The target is a GatB/YqeY domain-containing protein from Bacillaceae: MNEEEAVHVLHREQKQRKDSLHEFKKAGREDLKNEVEEELRILSEYLPEQLAQDELETLVKQTIQEVGASSKSDMGKVMSALMPKVKGKADGAQVNQLVKKHLSS

The starting binder is a nanobody: QVQLVETGGGLVQPGGSLRLSCAASGFTISDRFNGWARQVPGKGLEWVSYIDLDGDAFYQDSVKGRFTISRDNAKSTVYLQMNSLKPEDTAVYYCATSSPEDGPPSGMASWGQGTQVTVSS

In silico complex, binder last:
């Protein structure tokens, strides 16, 4: 298993635990919530450093300019150029939402 | 296990229409990015369209206004309505999906076996 494959596995594990955490909070299961939070802390030690919100927004704005995007109809061009730059360092759903926000008038 | 099966390809004249279907199993389609990519003869794979987690649809420039992506969550099926077809649309079309973390289009790592669309007079 190469490093990229390992990072993808770790991100999937992280997502599964974030989803479980949401459910445990909803159910009031403090014991299970605490257990999952510790698992998430451990997983974070093995993942590449994630981009901060302001760093990601800077990359979004830069990429929009690079590809000459001006509206939501240009979403695919922006995502095609941006996702390779942030793979492993940002959540793709978050990236998609930020790009939509910046392309919306 | 994620499985995607494309159907609906065929031979059509320029200006014609086809509707591609993608039967999905092993996941809930509304929890992922869903899309279509195509492999044009002699060229690499290029993305065509995708639906995001909010249900918003996006298209590559060359198909805007002619293609419409949609999904039916109850049937676990993704569709691509292709109108005003041109010879350059000739390709093998693949249904694809991506986890939210991986994002489209580069993160569309799970895909079917493809369906041939040929646009020729």
């Amino acid at each position: 298993m190469n490093e990229e494959e390992a990072v993808h596995v770790l991100h999937r594990e992280q997502k599964q635990r974030k989803d479980s955490l949401h459910e445990f909070k909803k159910a009031g299961r403090e014991d299970l919530k605490n257990e999952v939070e510790e698992e998430l802390r451990i997983l974070s030690e093995y993942l590449p450093e994630q981009l901060a919100q302001d760093e990601l927004e800077t990359l979004v704005k830069q990429t929009i300019q690079e590809v000459g995007a001006s509206s939501k109809s240009d979403m695919g061009k922006v995502m095609s150029a941006l996702m390779p730059k942030v793979k492993g360092k940002a959540d793709g759903a978050q990236v998609n939402q930020l790009v939509k926000k910046h392309l919306s008038s | 296990q994620v499985q995607l099966v494309e159907t609906g390809g065929g031979l059509v004249q320029p200006g014609g229409s086809l509707r591609l279907s993608c039967a999905a199993s092993g996941f809930t389609i509304s929890d992922r990015f869903n899309g279509w990519a195509r492999q044009v003869p002699g060229k690499g794979l290029e993305w065509v369209s995708y639906i995001d987690l909010d249900g918003d649809a996006f298209y590559q420039d060359s198909v805007k206004g002619r293609f419409t992506i949609s999904r039916d969550n109850a049937k676990s099926t993704v569709y691509l309505q292709m109108n005003s077809l041109k010879p350059e649309d000739t390709a093998v079309y693949y249904c694809a999906t991506s986890s939210p973390e991986d994002g489209p289009p580069s993160g569309m790592a799970s895909w079917g076996q493809g369906t041939q669309v040929t646009v020729s007079s």

Residues are numbered sequentially along each chain, without an antibody numbering scheme. The site is mostly helical. Binder CDR2 faces target N96, Q97 and K100, CDR3 runs past target M79, S80, G92 and A93, and CDR1 contributes F33. Framework residues reach target S73, D74 and K77.

All structures and effects here come from computational prediction, not measurement. Each mutant is built on and compared with the reference, the best design so far.

## Mutant 1

D52Y/D54E in CDR2, with G103I in CDR3, gives a large predicted loss. In the reference, both aspartates form salt bridges with target K100, while D52 hydrogen-bonds to target N96 and D54 to target Q97. Tyrosine removes a charge and glutamate lengthens a side chain, perhaps disturbing this network. The mutant has no reliable pose.

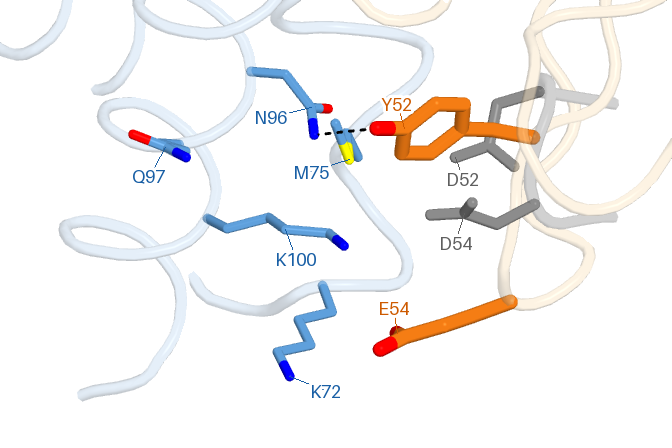
D52Y/D54E near target N96, Q97 and K100, with old side chains gray, new ones orange and target residues blue. These views use one predicted model apiece and draw its polar contacts as dashes; the text counts only contacts that most of the models share.

## Mutant 2

With D56F in CDR2 and P104V in CDR3, predicted affinity decreases sharply. Phenylalanine cannot replace the salt bridges from D56 to target K72 and K100, and valine lacks the rigid ring that P104 rests on target M79. Either could explain why no dependable complex emerges.

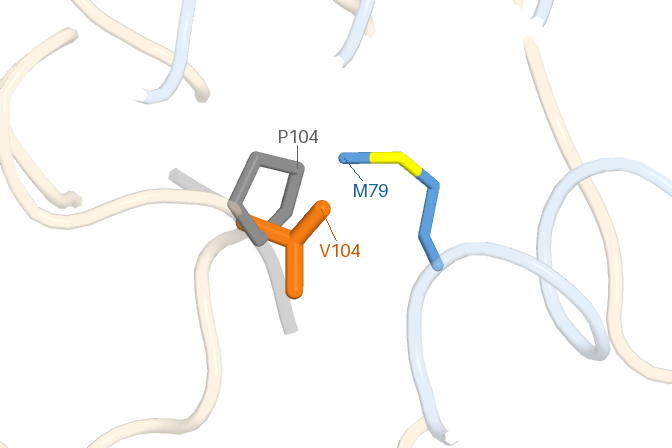
P104V overlaid on the reference pose, beside target M79.

## Mutant 3

Y50K/D52S/P100E, spanning CDR2 and CDR3, is predicted to be severely damaging. Binder Y50 and D52 normally hydrogen-bond to target N96, and the P100 backbone bonds to target G92 and A93. The placement becomes uncertain, possibly because trading an acid for a lysine in CDR2 is unfavorable near target K100.

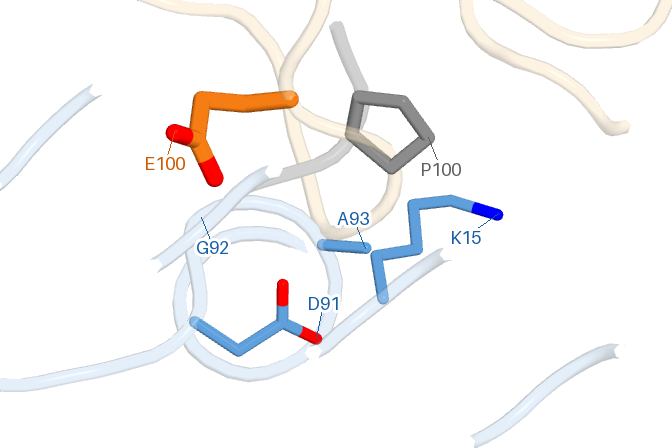
P100E overlaid on the reference pose, near target D91, G92 and A93.

## Mutant 4

D52N/E101W is expected to be a much weaker binder. Asparagine can still hydrogen-bond but cannot form a salt bridge with target K100. In CDR3, bulky tryptophan might disturb the backbone bond from position 101 to target G92, though no trustworthy pose is available to check.

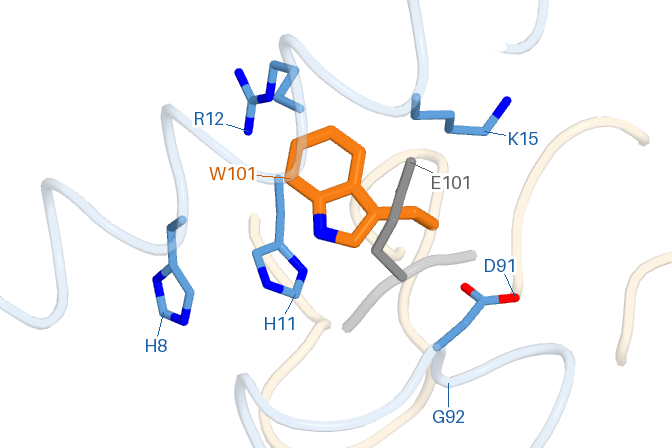
E101W overlaid on the reference pose, near target H11, D91 and G92.

## Mutant 5

The predicted effect of P100E/E101D in CDR3 is strongly negative, leaving the binding mode unresolved. Both original residues bond through their backbones to target G92. Losing proline may loosen the loop, and the adjacent acids may be repelled by target D91.

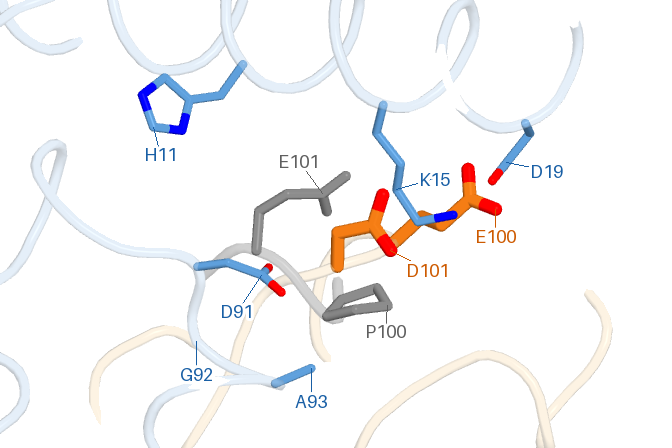
P100E/E101D overlaid on the reference pose, near target K15, D91 and G92.

## Mutant 6

Predicted affinity decreases steeply for F33L/D52N/S106W, which alters every CDR. Leucine replaces the ring lying against target G92, A93 and N96, and position 52 loses its charge. Tryptophan adds bulk where S106 only grazes target M83 and P84. Without a credible pose, these effects cannot be separated.

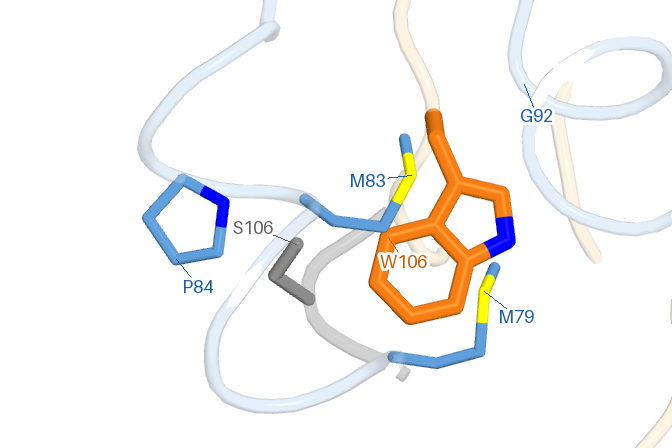
S106W overlaid on the reference pose, near target M83 and P84.

## Mutant 7

P100F/D102N in CDR3 is a predicted loss. Binder N102 settles against target K87, but F100 keeps no consistent contact where proline bonded to target G92 and A93. Framework D61 also loses its salt bridge to target K77. Proline may help hold the loop in a suitable shape.

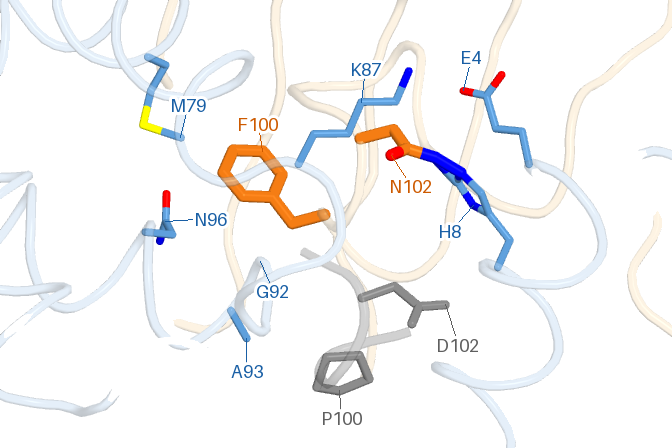
P100F/D102N near target K87, G92 and A93, with the reference overlaid on the new pose.

## Mutant 8

Y50F/F58W in CDR2 is expected to be a weaker binder. Lacking the hydroxyl, F50 touches target M75 and cannot bond to target N96. Binder W58 adds contact with target K72, but the bond from binder D52 to target N96 disappears. The extra packing apparently fails to offset the lost polar contacts.

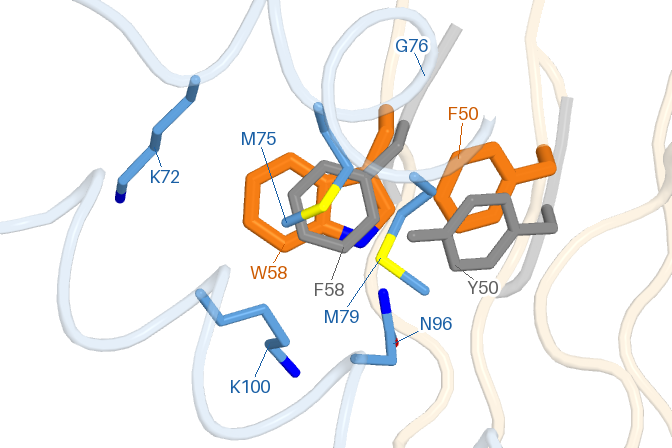
Y50F/F58W among target K72, M75, N96 and K100.

## Mutant 9

For Y50F/D54V/P104S, the predicted loss is large and no convincing complex forms. The CDR2 mutations remove groups that bond to target N96, Q97 and K100. In CDR3, serine offers target M79 less nonpolar surface than proline does, which may add to the damage.

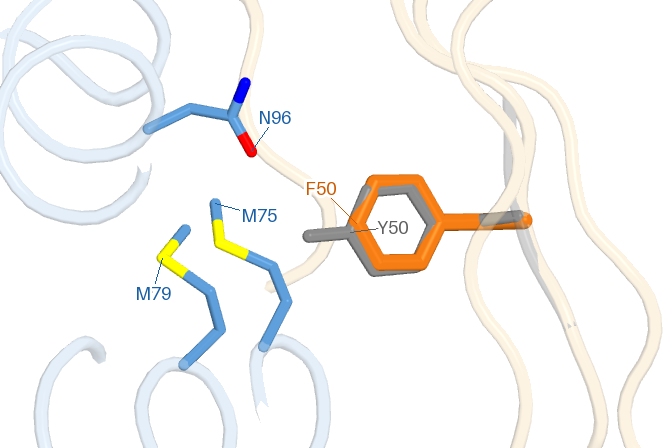
Y50F overlaid on the reference pose, near target M75, M79 and N96.

## Mutant 10

With Y59E in CDR2 and P105Y in CDR3, predicted affinity increases. Binder Y105 keeps proline's contacts with target M79 and S80 and extends to target G76, where the absence of a side chain leaves room for a ring. Binder Y50 now reaches target M79 and P104 reaches target M83, although W47 loses its contacts.

Position 59 stays peripheral, so the ring is the likelier, though unproven, source of the gain. Both mutations enter the reference.

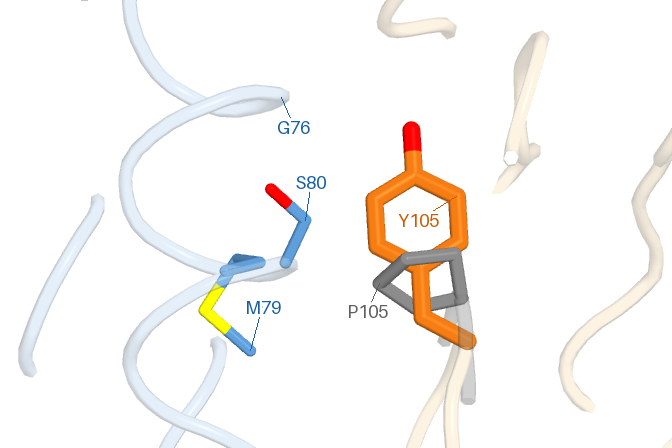
P105Y beside target G76, M79 and S80.

## Mutant 11

Y50F/Y105D/S106G is predicted to be highly damaging. Binder D105 touches target M83 but abandons the surface that tyrosine covered, plausibly because a small charged group suits it poorly. Binder F50 lacks the bond to target N96, and G106 loses the backbone bond that S106 now makes to target K87.

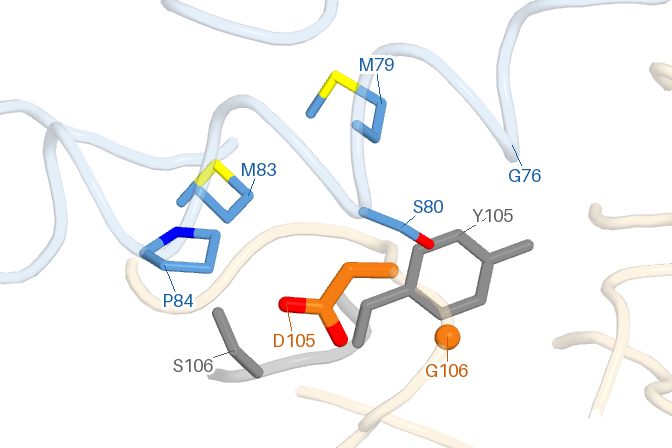
Y105D/S106G near target G76, M79, S80 and M83.

## Mutant 12

Y50V/D52T/P100L brings a large predicted loss, with no well-defined pose. Valine and threonine probably cannot reproduce the CDR2 bonds to target N96 and K100. Leucine also removes proline's constraint where the CDR3 backbone meets target A93.

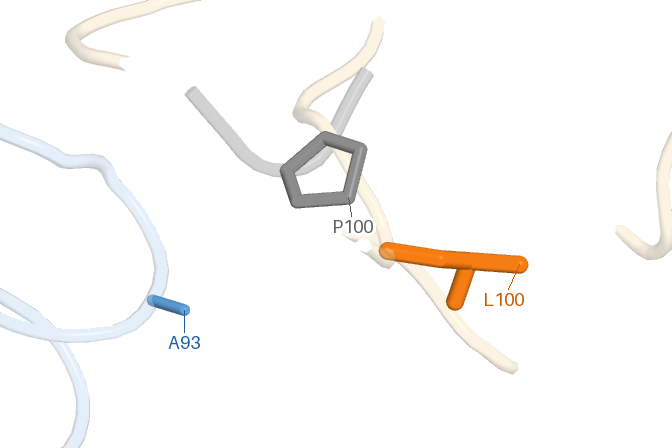
P100L beside target A93.

## Mutant 13

D54L/E59Q in CDR2 is predicted to be tolerated, with essentially no change. Leucine gives up the bonds to target Q97 and K100 and only brushes the lysine, while position 59 remains marginal. Binder D54 thus looks dispensable, perhaps because D52 and D56 still pair with target K100. The reference is kept.

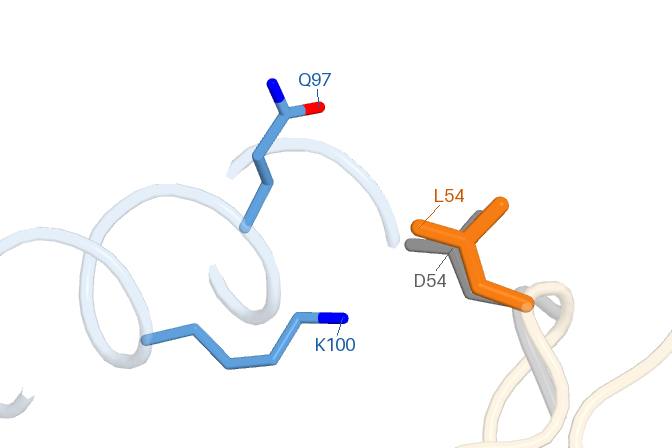
D54L beside target Q97 and K100.

## Mutant 14

D56N/D102G/S106T is expected to bind far more weakly. Asparagine removes a CDR2 salt bridge to target K100, and glycine removes the CDR3 side chain that hydrogen-bonds to target H8 in the reference. Branched threonine might hinder the backbone bond to target K87, but the pose is too uncertain to tell.

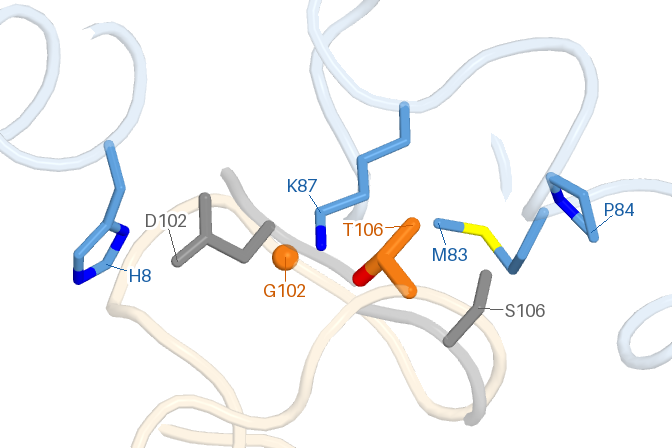
D102G/S106T overlaid on the reference pose, near target H8, M83 and K87.

## Mutant 15

F58V in CDR2, with E101M/Y105F in CDR3, is predicted to be advantageous. Binder E101 sits near the like charge of target D91, whereas neutral methionine packs against it and keeps the backbone bond to target G92. Binder P100 regains its own bond to that glycine.

Binder F105 covers the same residues as tyrosine, so the hydroxyl seems unnecessary. Binder V58 keeps target M75 but releases target K72 and K100. Relief of repulsion is a plausible explanation, although no mutation is isolated. All three are carried into the reference.

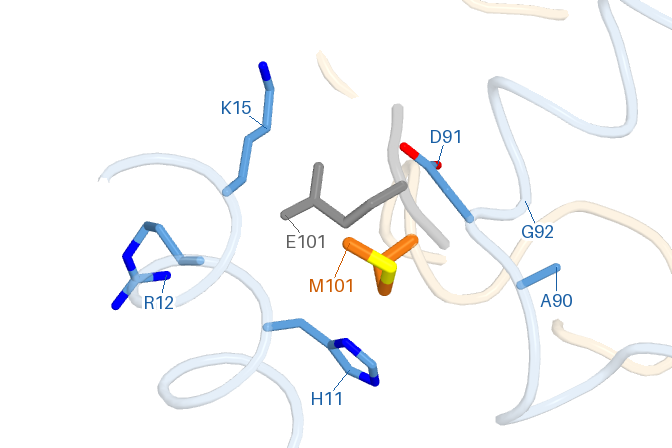
E101M near target A90, D91 and G92.

## Mutant 16

Predicted affinity decreases greatly with P100F/G103A/A109G, all in CDR3. The binder shifts: F100 exchanges the bonds to target G92 and A93 for contacts with target K15, K18 and D91. Binder A103 meets target M83 and G109 bonds to target Q16. These additions apparently cannot compensate for the displacement, which also separates binder F33 from target G92.

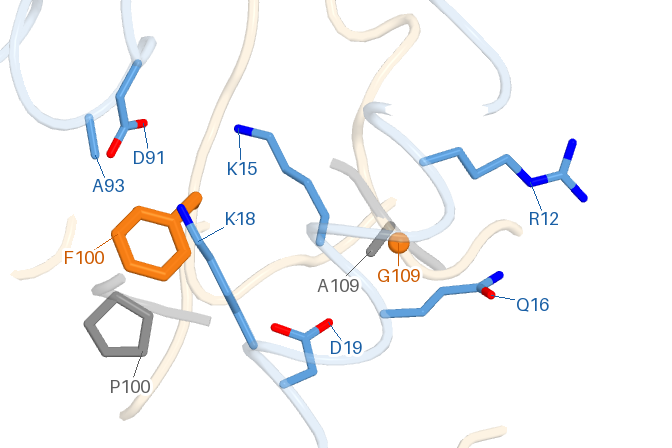
P100F/A109G near target K15, Q16, K18 and D91, with the reference overlaid on the new pose.

## Mutant 17

Y50F/D56S/G103A has a strongly negative predicted effect and cannot be placed with confidence. CDR2 loses a hydroxyl directed at target N96 and a charge paired with target K100. Alanine may also restrict CDR3, where glycine makes only glancing contact with target M83 and G92.

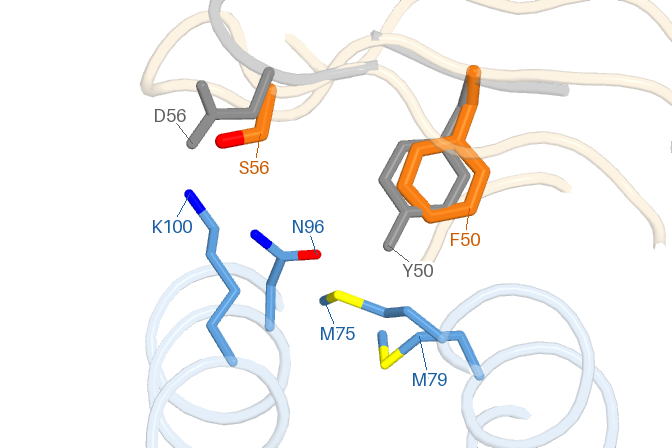
Y50F/D56S overlaid on the reference pose, near target M79, N96 and K100.

## Mutant 18

V58F/S106E is predicted to be damaging. The restored CDR2 ring again reaches target K72 and K100. In CDR3, E106 adds packing on target M83 and P84 and keeps the backbone bond to target K87. Binder M101 and K64 lose packing on target D91 and S73, respectively, but the contacts do not clearly explain the result.

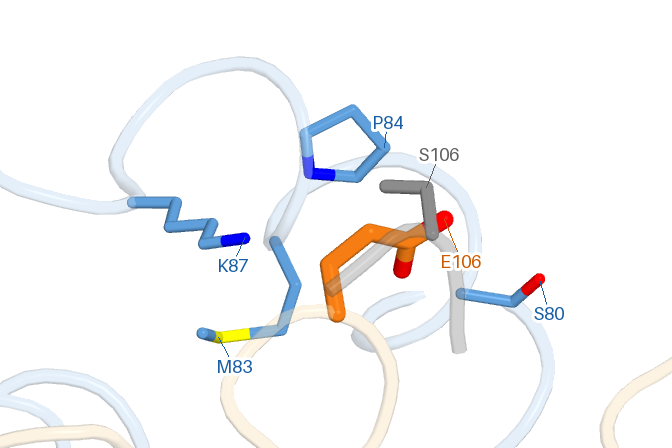
S106E near target M83, P84 and K87.

## Mutant 19

D52E/P100I yields a large predicted loss and no stable placement. Glutamate preserves the CDR2 charge, but its length may spoil the fit to target N96 and K100. Isoleucine may equally disrupt the CDR3 backbone bonds to target G92 and A93.

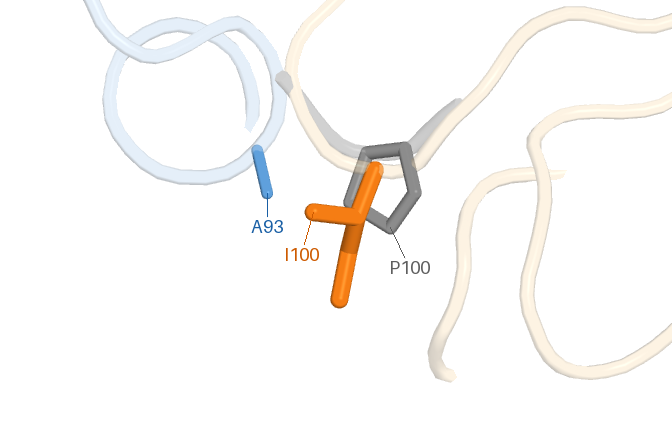
P100I overlaid on the reference pose, beside target A93.

## What the target wants

The best design is mutant 15, carrying F58V/Y59E/E101M/P105F relative to the start. Its interface is confidently modelled, and it is expected to be a much stronger binder: QVQLVETGGGLVQPGGSLRLSCAASGFTISDRFNGWARQVPGKGLEWVSYIDLDGDAVEQDSVKGRFTISRDNAKSTVYLQMNSLKPEDTAVYYCATSSPMDGPFSGMASWGQGTQVTVSS

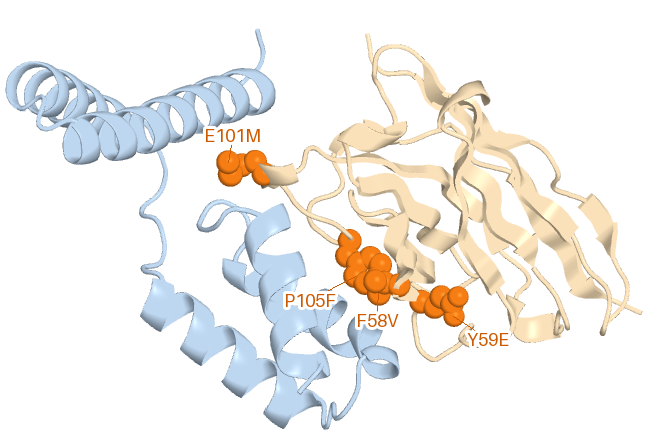
The final complex, with the target pale blue, the binder pale orange and the changed side chains as orange spheres.

The predictions favor a polar CDR2 against target N96 and K100: tyrosine with its hydroxyl at binder position 50, and aspartates at 52 and 56. Every mutant altering these is a predicted loss, although always alongside other mutations. Binder position 54 accepts leucine, 59 is peripheral, and valine suffices at 58 against target M75. Binder F33 stays on target G92, A93 and N96, while framework D61 and K64 pair with target K77 and D74.

In CDR3, the predictions favor proline at 100 and neutral, flexible methionine at 101, presenting backbone to target G92 and A93 without a negative charge beside target D91. They also favor an aromatic ring at 105 over target G76, M79 and S80, flanked by binder P104 on target M79 and M83 and by S106 bonding to target K87.

The changes to avoid, on these predictions, are replacing binder P100, stripping the polar groups at 50, 52 or 56, and putting an acid at 105. Added bulk at 58 or 106 can make more contacts without bringing a predicted gain.